Designing a nanobody against RidA

The target was the enamine deaminase RidA from Rhodospirillales.

Target sequence: MTIHNPDSIAAPVGAYVHGLETAPGARILHVSGQIGMAKDGTIPAGTKAQSELVWQNIAEILASAGMEISDIVKMTAYLLGPEDLADYGAARTAALAGHKPTSTLIFVAGLVKPELRVEVEVVAAKA

Starting nanobody, numbered sequentially along the chain: QVQLVESGGGLVQAGGSLRLSCAASGRSLSLYVVGWFRQAPGKERDIVAAIIVGFGTTYYADSVKGRFTISRDNAKNTVYLQMNSLKPEDTAVYYCNAGDAEGLGSAGDSSWGQGTQVTVSS

In silico complex, binder last:
């Protein structure tokens, strides 16, 4: 993957890059938005536990395609508000383990279920 | 690269007030969400309040609602935490942090201050 952070715009302010270019012919995996739901369908209370499950689910989906966290090129996170940022941020940092994908974070009016506090979708690519 | 300096901590009697400051340099805080956190001895760092600086939207933990107010001063590039009706349970080191697309408290360009001690005596 090739990083594009042009000097003509403000540098990234966090653990992300402005652009990631994939190699020609790379396999592309589109991952549906993951919520903090366990295999048995339970949703734990709170952003910390939900964020940890989100990343566990993403990792399992990547592994099923022979991919890993370092293959993520794009992630989009949906949170309810500023109260979620600390727990979401800690879980993101632990899961990405130094990998810097392209990233979007948006505060939304709600997620599909009232107990949900976080949802993350990703796109991965592997040559 | 935003750099944060906390100030305003100290010793205060229960029922008293303190005002904490989180002064920033390097970048405008209007690009960030700023959060105040606290860490009591032997406990994890907990979020207390946050402000989306560009919009002024605020959040408060249940334990401080009605007693604490987070605010901003754009001209001074500073976020404040006004703490009223202080209780011994509010005793902790208070930290500010600024974040964006990665969230608060992440390892990347996450900007923690040095912390300021607040001690509330009974």
């Amino acid at each position: 993957m090739t990083i594009h952070n042009p000097d003509s715009i403000a540098a990234p302010v966090g653990a992300y890059v402005h652009g990631l270019e994939t190699a020609p012919g790379a396999r592309i995996l589109h991952v549906s938005g993951q919520i903090g739901m366990a295999k048995d369908g339970t949703i734990p209370a709170g952003t910390k536990a939900q964020s940890e499950l989100v990343w566990q689910n993403i990792a399992e989906i990547l592994a099923s395609a022979g991919m890993e966290i370092s293959d993520i090129v794009k992630m989009t996170a949906y949170l309810l508000g500023p109260e979620d940022l600390a727990d979401y941020g800690a879980a993101r940092t632990a899961a990405l383990a130094g990998h810097k994908p392209t990233s979007t974070l948006i505060f939304v009016a709600g997620l599909v279920k009232p107990e949900l506090r976080v949802e993350v979708e990703v796109v991965a690519a592997k040559a | 690269q935003v750099q944060l300096v906390e100030s305003g901590g100290g010793l205060v009697q229960a029922g008293g007030s303190l005002r904490l400051s989180c002064a920033a340099s390097g970048r405008s805080l209007s690009l960030y969400v700023v959060g105040w956190f606290r860490q009591a001895p032997g406990k994890e760092r907990d979020i207390v309040a946050a402000i989306i600086v560009g919009f002024g939207t605020t959040y408060y933990a249940d334990s401080v609602k009605g007693r604490f107010t987070i605010s901003r001063d754009n001209a001074k590039n500073t976020v404040y935490l006004q703490m009223n009706s202080l209780k011994p349970e509010d005793t902790a080191v208070y930290y500010c942090n600024a974040g964006d697309a990665e969230g608060l408290g992440s390892a990347g360009d996450s900007s923690w201050g040095q912390g300021t001690q607040v001690t509330v005596s009974s």

Every structure and outcome described here came from computer prediction, and none was confirmed by experiment.

The first step changed the nanobody by Asp100→Ile/Ser106→Arg, and predicted affinity fell. Both positions lie in CDR3, where Asp100 had rested against the target's Val13 and Tyr16, and Ser106 had grazed the target's Gly89 and Thr93. The variant could not be placed reliably on the target. Losing a polar group beside the tyrosine or crowding a helix with arginine might each have hurt, but the two were not separated. The starting design remained the baseline, the best design so far.

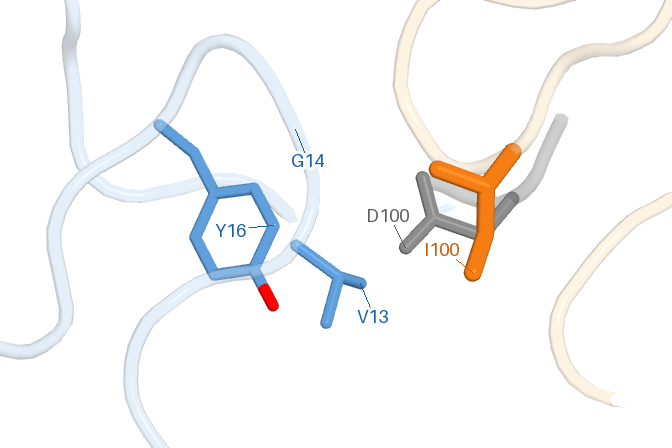
Asp100→Ile beside target Val13, Gly14 and Tyr16, with the old side chain in gray, the new one in orange and the target's residues in blue. Throughout, dashed lines are the polar contacts of just the one model drawn; only those that persist from model to model count as bonds in the text.

Tyr59→Trp, in CDR2, was predicted to be neutral. The tyrosine had leaned on the target's Glu83, while tryptophan also reached Pro82 and formed a hydrogen bond to Glu83. Elsewhere, the binder's Ala50 met Pro82, and its Ser106 settled against Gly89 and made a backbone hydrogen bond to Thr93. These extra contacts brought no clear computed gain, so tyrosine stayed.

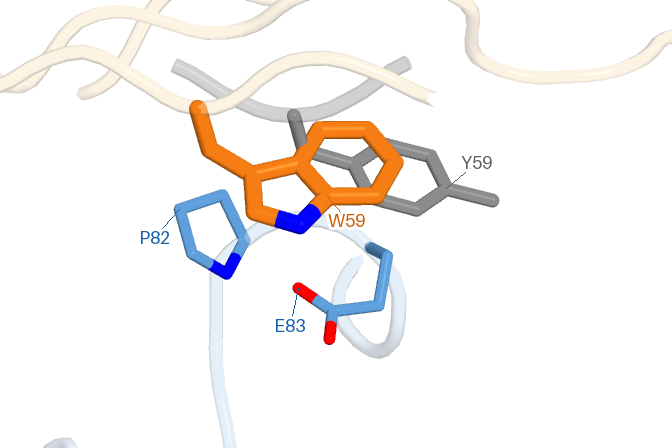
Tyr59→Trp next to target Pro82 and Glu83.

With Tyr32→Asn in CDR1, the modelled interaction got weaker. The ring had covered the target's Val13, and without it the binding position became uncertain. A small polar amide is probably a poor partner for valine's hydrocarbon side chain. The change was dropped.

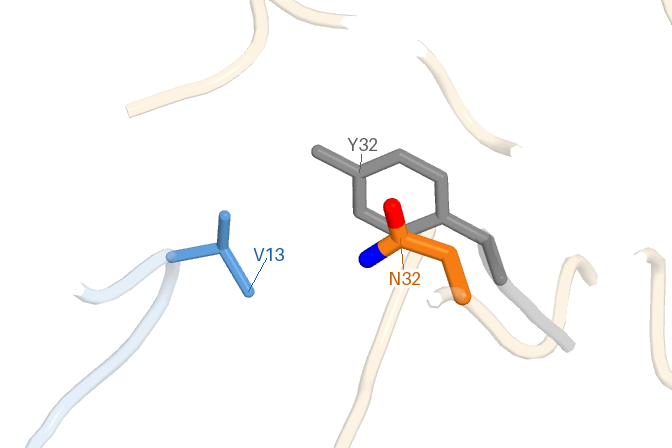
Tyr32→Asn beside target Val13.

Asp100→Glu/Ala101→Lys/Ser106→Val, all in CDR3, sent computed binding sharply up. Glu100 kept the contacts with the target's Val13 and Tyr16 and, being one carbon longer than aspartate, could also hydrogen-bond to Tyr16. Where Ala101 had met only Tyr16, lysine stretched on to the target's strand at Ser103 and Leu105. Val106 turned serine's glancing contact with target Gly89 and Thr93 into closer packing.

The binder's Thr57 also came against Pro82, although its Glu102 lost a hydrogen bond to the backbone of target Ala15. Each new side chain plausibly filled its site better, but none could be credited alone. All three entered the baseline.

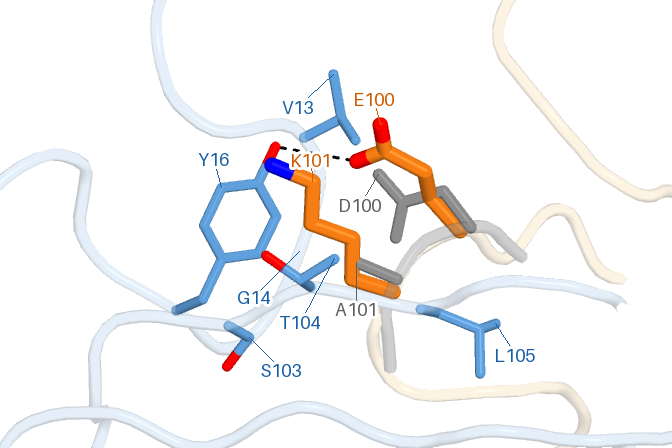
Asp100→Glu and Ala101→Lys among target Val13, Gly14, Tyr16, Ser103, Thr104 and Leu105.

Arg27→Glu/Thr58→Val/Lys101→Ser was predicted to be strongly deleterious. In CDR1, Arg27 had hydrogen-bonded to the backbone of target Ala11 and lain against Ala11 and Val13. Thr58 in CDR2 had only brushed Pro82, and Lys101 had spanned Tyr16, Ser103 and Leu105. No dependable arrangement emerged for the variant, which was discarded. Glutamate cannot normally donate a hydrogen bond as arginine does, and serine lacks lysine's reach, so there was more than one likely cause.

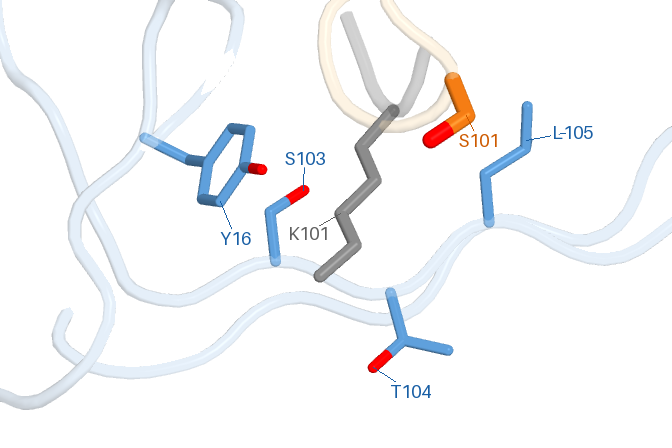
Lys101→Ser near target Tyr16, Ser103, Thr104 and Leu105.

After Tyr59→Asn, the nanobody was expected to be a weaker binder. Asparagine still touched the target's Pro82 and Glu83, as tyrosine did in this baseline, so the contacts alone did not explain the drop. A flat aromatic face, which often pairs well with proline, may have covered the spot better than a short amide. Tyrosine was retained.

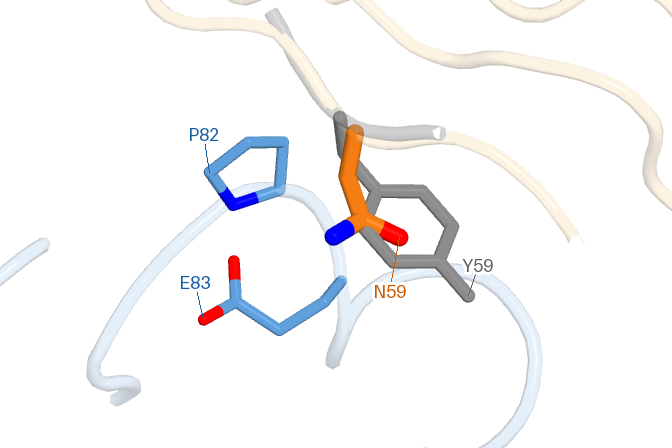
Tyr59→Asn alongside target Pro82 and Glu83.

Tyr32→Leu raised predicted affinity. The target partner was Val13 both before and after, so any advantage presumably lay in the quality of the fit. Together with the asparagine result, this suggested that the site wanted a nonpolar side chain and had no need of a ring or hydroxyl. Leu32 joined the baseline.

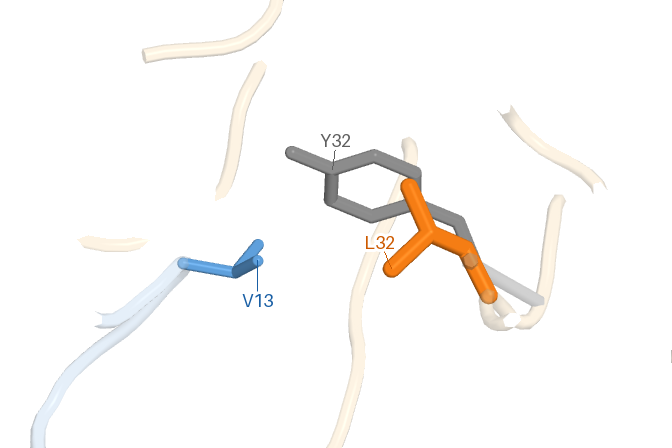
Tyr32→Leu against target Val13.

Tyr59→His left computed binding about level. Histidine held on to the target's Pro82 and Glu83, while the binder's Val106 slipped away from Thr93. Like tryptophan, histidine is aromatic, consistent with a ring mattering more here than its exact size. The baseline did not change.

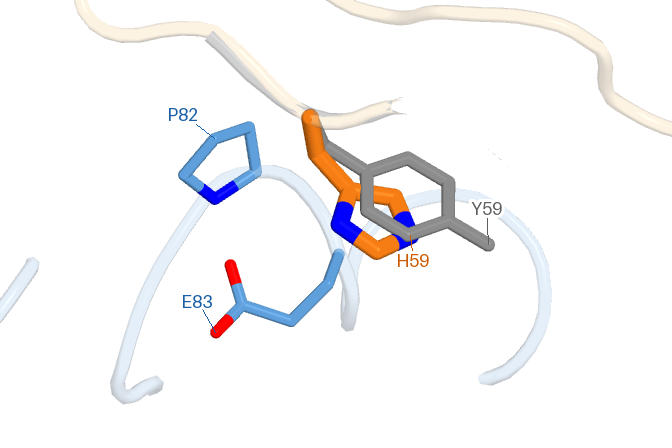
Tyr59→His next to target Pro82 and Glu83.

The modelled interaction became much weaker with Lys101→Leu. In the baseline, this CDR3 lysine ran along the target's Tyr16, Ser103 and Thr104, whereas the leucine variant had no trustworthy placement. Because the change was made alone, it showed how much the prediction depended on this position. A slender chain with a charged tip probably suited these partly polar neighbours better than a branched hydrocarbon, and lysine stayed.

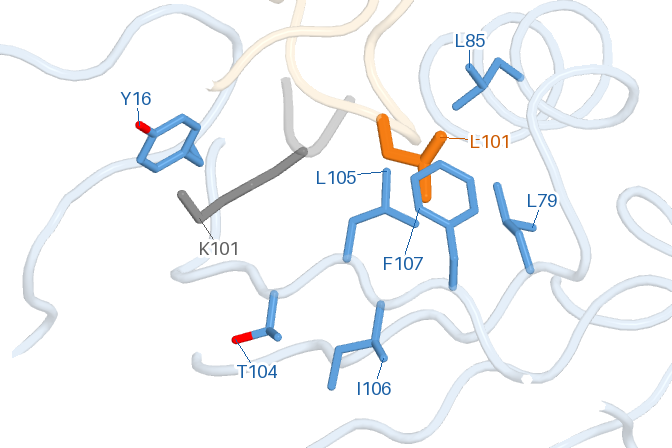
Lys101→Leu, laid onto the earlier design's pose, amid target residues including Tyr16, Thr104, Leu105 and Phe107.

For Tyr59→Ser/Lys101→Arg/Glu102→Arg, predicted affinity fell steeply. The changes removed the ring beside target Pro82 and Glu83, put a broader group at the lysine's site by Tyr16, and reversed the charge of a CDR3 residue that had lain against target Gly14 and Arg92. The way the variant would sit was unresolved. Repulsion from Arg92 was one plausible cause, but blame could not be assigned among the three, and none was kept.

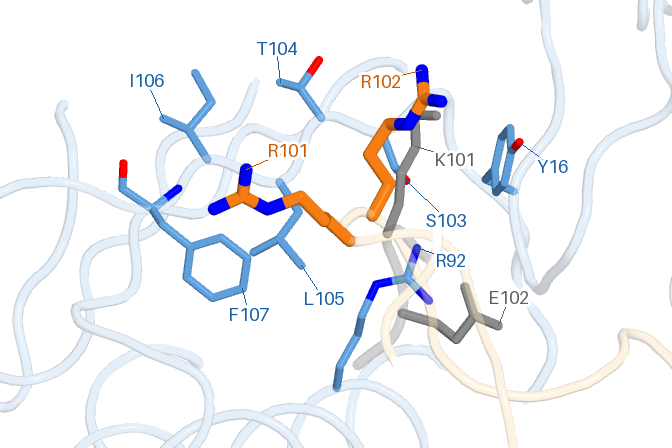
Lys101→Arg and Glu102→Arg, laid onto the earlier design's pose, near target Tyr16, Arg92 and the strand from Ser103 to Phe107.

Arg27→Gln was predicted to be deleterious. Arginine had hydrogen-bonded to the backbone of target Ala11 and rested on Val13, but glutamine only skimmed those residues. Although glutamine can donate hydrogen bonds, it seemed too short to hold this target loop. Arg27 remained.

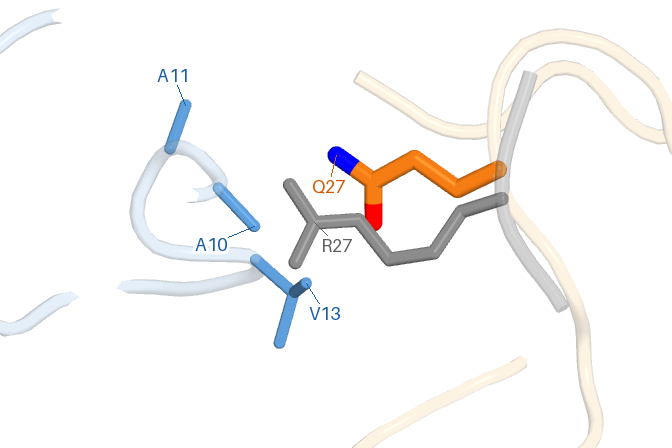
Arg27→Gln by target Ala10, Ala11 and Val13.

Computed binding went far down with Gly103→Val. This CDR3 glycine had made only faint contact with the target's helix at Leu85, Tyr88 and Gly89, yet the valine variant could not be positioned with any certainty. There may have been no room for a branched side chain, or the loop may have needed a backbone shape that glycine adopts easily. Light contact did not mean the position was free to vary, and glycine was kept.

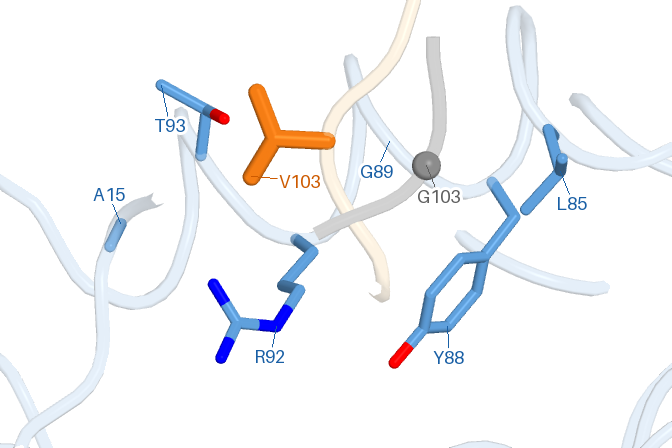
Gly103→Val surrounded by target Ala15, Leu85, Tyr88, Gly89, Arg92 and Thr93.

Leu32→Arg/Tyr59→Met/Asp109→Met gave a nanobody expected to bind more weakly. Arg32 still met the target's Val13, Met59 still met Pro82 and Glu83, and position 109 in CDR3 had no consistent partner before or after. With the partners unchanged, the cause was unclear, though a charge beside valine and the loss of the ring at 59 both ran against the earlier trends. The set was dropped.

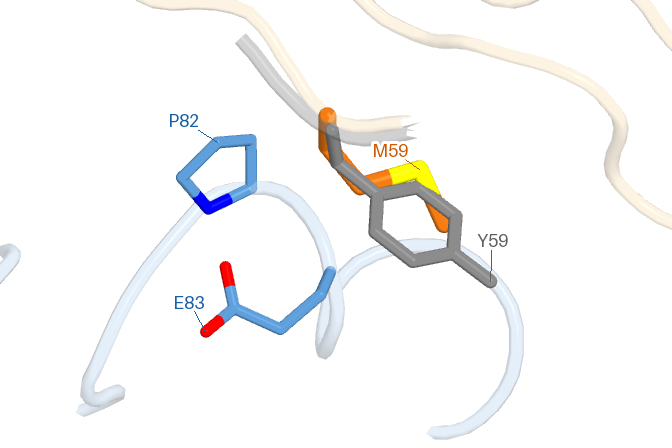
Tyr59→Met beside target Pro82 and Glu83.

Tyr59→Lys lowered predicted affinity. Lysine touched the target's Pro82 and Glu83 as tyrosine had, but formed no salt bridge with the glutamate. The binder's Ala50 gained contact with Pro82 and its Lys101 with Leu105, while its framework Ile47 left Ala86 and its Thr57 left Pro82. A nearby opposite charge apparently could not substitute for a ring, so tyrosine stayed.

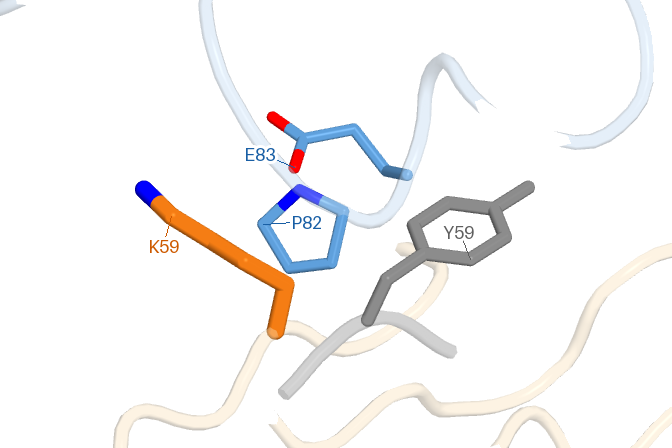
Tyr59→Lys near target Pro82 and Glu83.

Under Arg27→Ser/Ile52→Thr, the modelled interaction weakened. Serine lost arginine's hold on target Ala11 and Val13, while threonine in CDR2 kept isoleucine's partners, Pro82 and Phe107. The binder's Lys101 reached Leu105, but its Leu32 came away from Val13, its Tyr59 from Pro82 and its Glu100 from Tyr16. The loss at 27 echoed the glutamine result, though a smaller, more polar residue at 52 may also have contributed. Neither change was adopted.

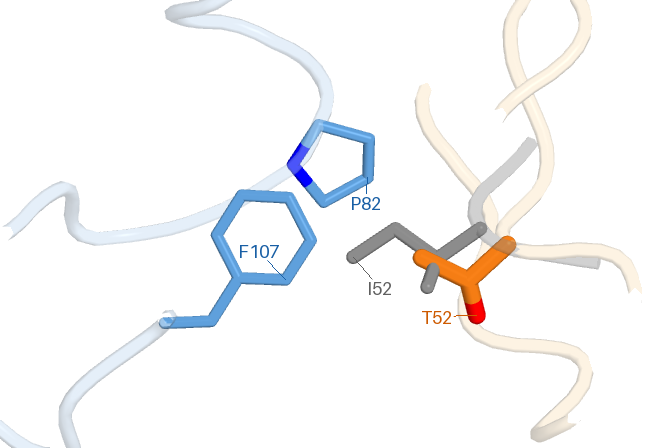
Ile52→Thr with target Pro82 and Phe107.

Thr57→Lys/Ala107→Glu was predicted to be beneficial. In CDR2, lysine lay against the target's Pro82 just as threonine had. Position 107 in CDR3 had no lasting target contact in either the baseline or the variant. The visible gain came elsewhere, in a hydrogen bond from the binder's Glu100 to the backbone of target Val13. The effect may have been indirect, since the changed residues' own contacts did not account for it. Both were carried into the baseline.

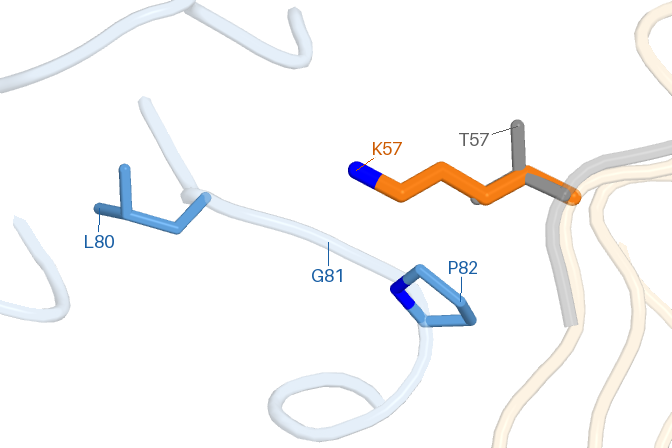
Thr57→Lys near target Leu80, Gly81 and Pro82.

Val33→Gly/Asp109→Gly produced a large fall in computed binding. Val33 in CDR1 had sat against the target's hydrophobic Leu85 and Phe107. In this baseline, the binder's Asp109 touched target Ala15 and formed a salt bridge with target Lys100. The variant lacked both side chains and had no reliable docking position. Either loss, or the added flexibility of two glycines, could have been responsible, and the pair was rejected.

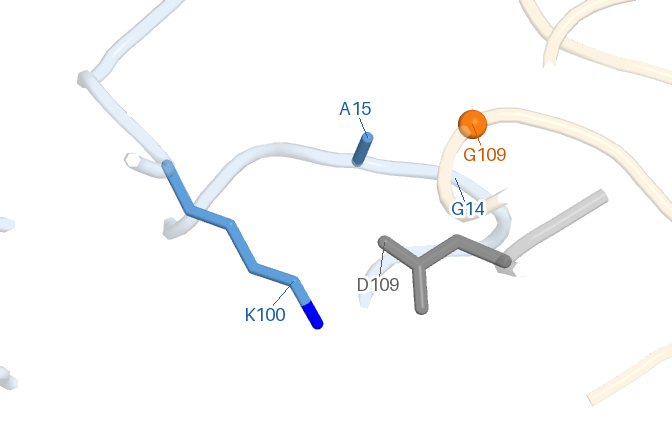
Asp109→Gly, laid onto the earlier design's pose, near target Gly14, Ala15 and Lys100.

With Glu102→Asp, the design was expected to be a weaker binder. Aspartate kept the contacts with target Gly14 and Arg92 and added a hydrogen bond to the backbone of Ala15. However, the binder's Glu100 lost its bond to the Val13 backbone, and its Asp109 lost the salt bridge to target Lys100. The shorter acid may have pulled CDR3 out of its better arrangement, so glutamate stayed.

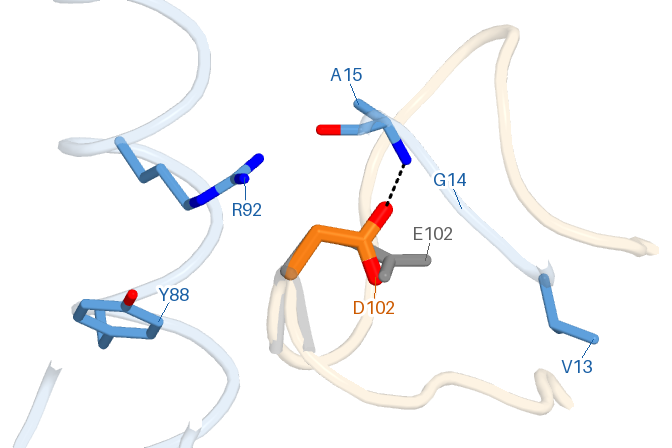
Glu102→Asp among target Val13, Gly14, Ala15, Tyr88 and Arg92.

The best design overall carried Tyr32→Leu/Thr57→Lys/Asp100→Glu/Ala101→Lys/Ser106→Val/Ala107→Glu. It was predicted to bind far more strongly than the starting nanobody, and its interface was modelled with confidence.

Final sequence: QVQLVESGGGLVQAGGSLRLSCAASGRSLSLLVVGWFRQAPGKERDIVAAIIVGFGKTYYADSVKGRFTISRDNAKNTVYLQMNSLKPEDTAVYYCNAGEKEGLGVEGDSSWGQGTQVTVSS

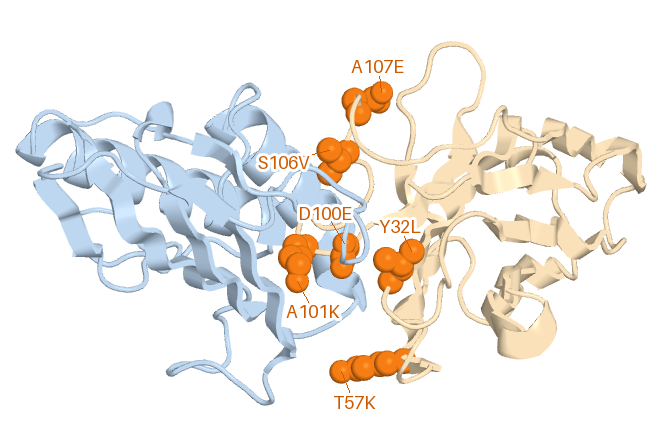
The whole final complex, with the target in pale blue, the binder in pale orange and the side chains that differ from the start as orange spheres.

Along the target's loop from Ala11 to Tyr16, the predictions favor a binder with arginine at 27 to reach the Ala11 backbone and a nonpolar leucine at 32 against Val13. In CDR3, they favor lysine at 101 between target Tyr16 and Ser103, glutamate at 102 beside Arg92, and glycine at 103 next to the helix. Glu100, hydrogen-bonding to Val13 and Tyr16, and Val106, against Gly89 and Thr93, belong to the favored design too, though their support came only as a group with Lys101.

Around the target's Pro82 and Glu83, the predictions favor an aromatic ring at binder position 59. The best model also has the binder's hydrophobic Val33, Phe37, Ile47 and Ile52 covering target Pro82, Leu85, Ala86 and Phe107, its Leu104 pairing backbone to backbone with Leu85, and its Asp109 bridging to target Lys100. These were not tested singly, nor were the jointly favorable Lys57 and Glu107. The predictions argue against shortening binder residue 27 or 102, putting a small polar group at 32, removing the ring at 59, swapping the lysine at 101 for leucine, or adding bulk at 103.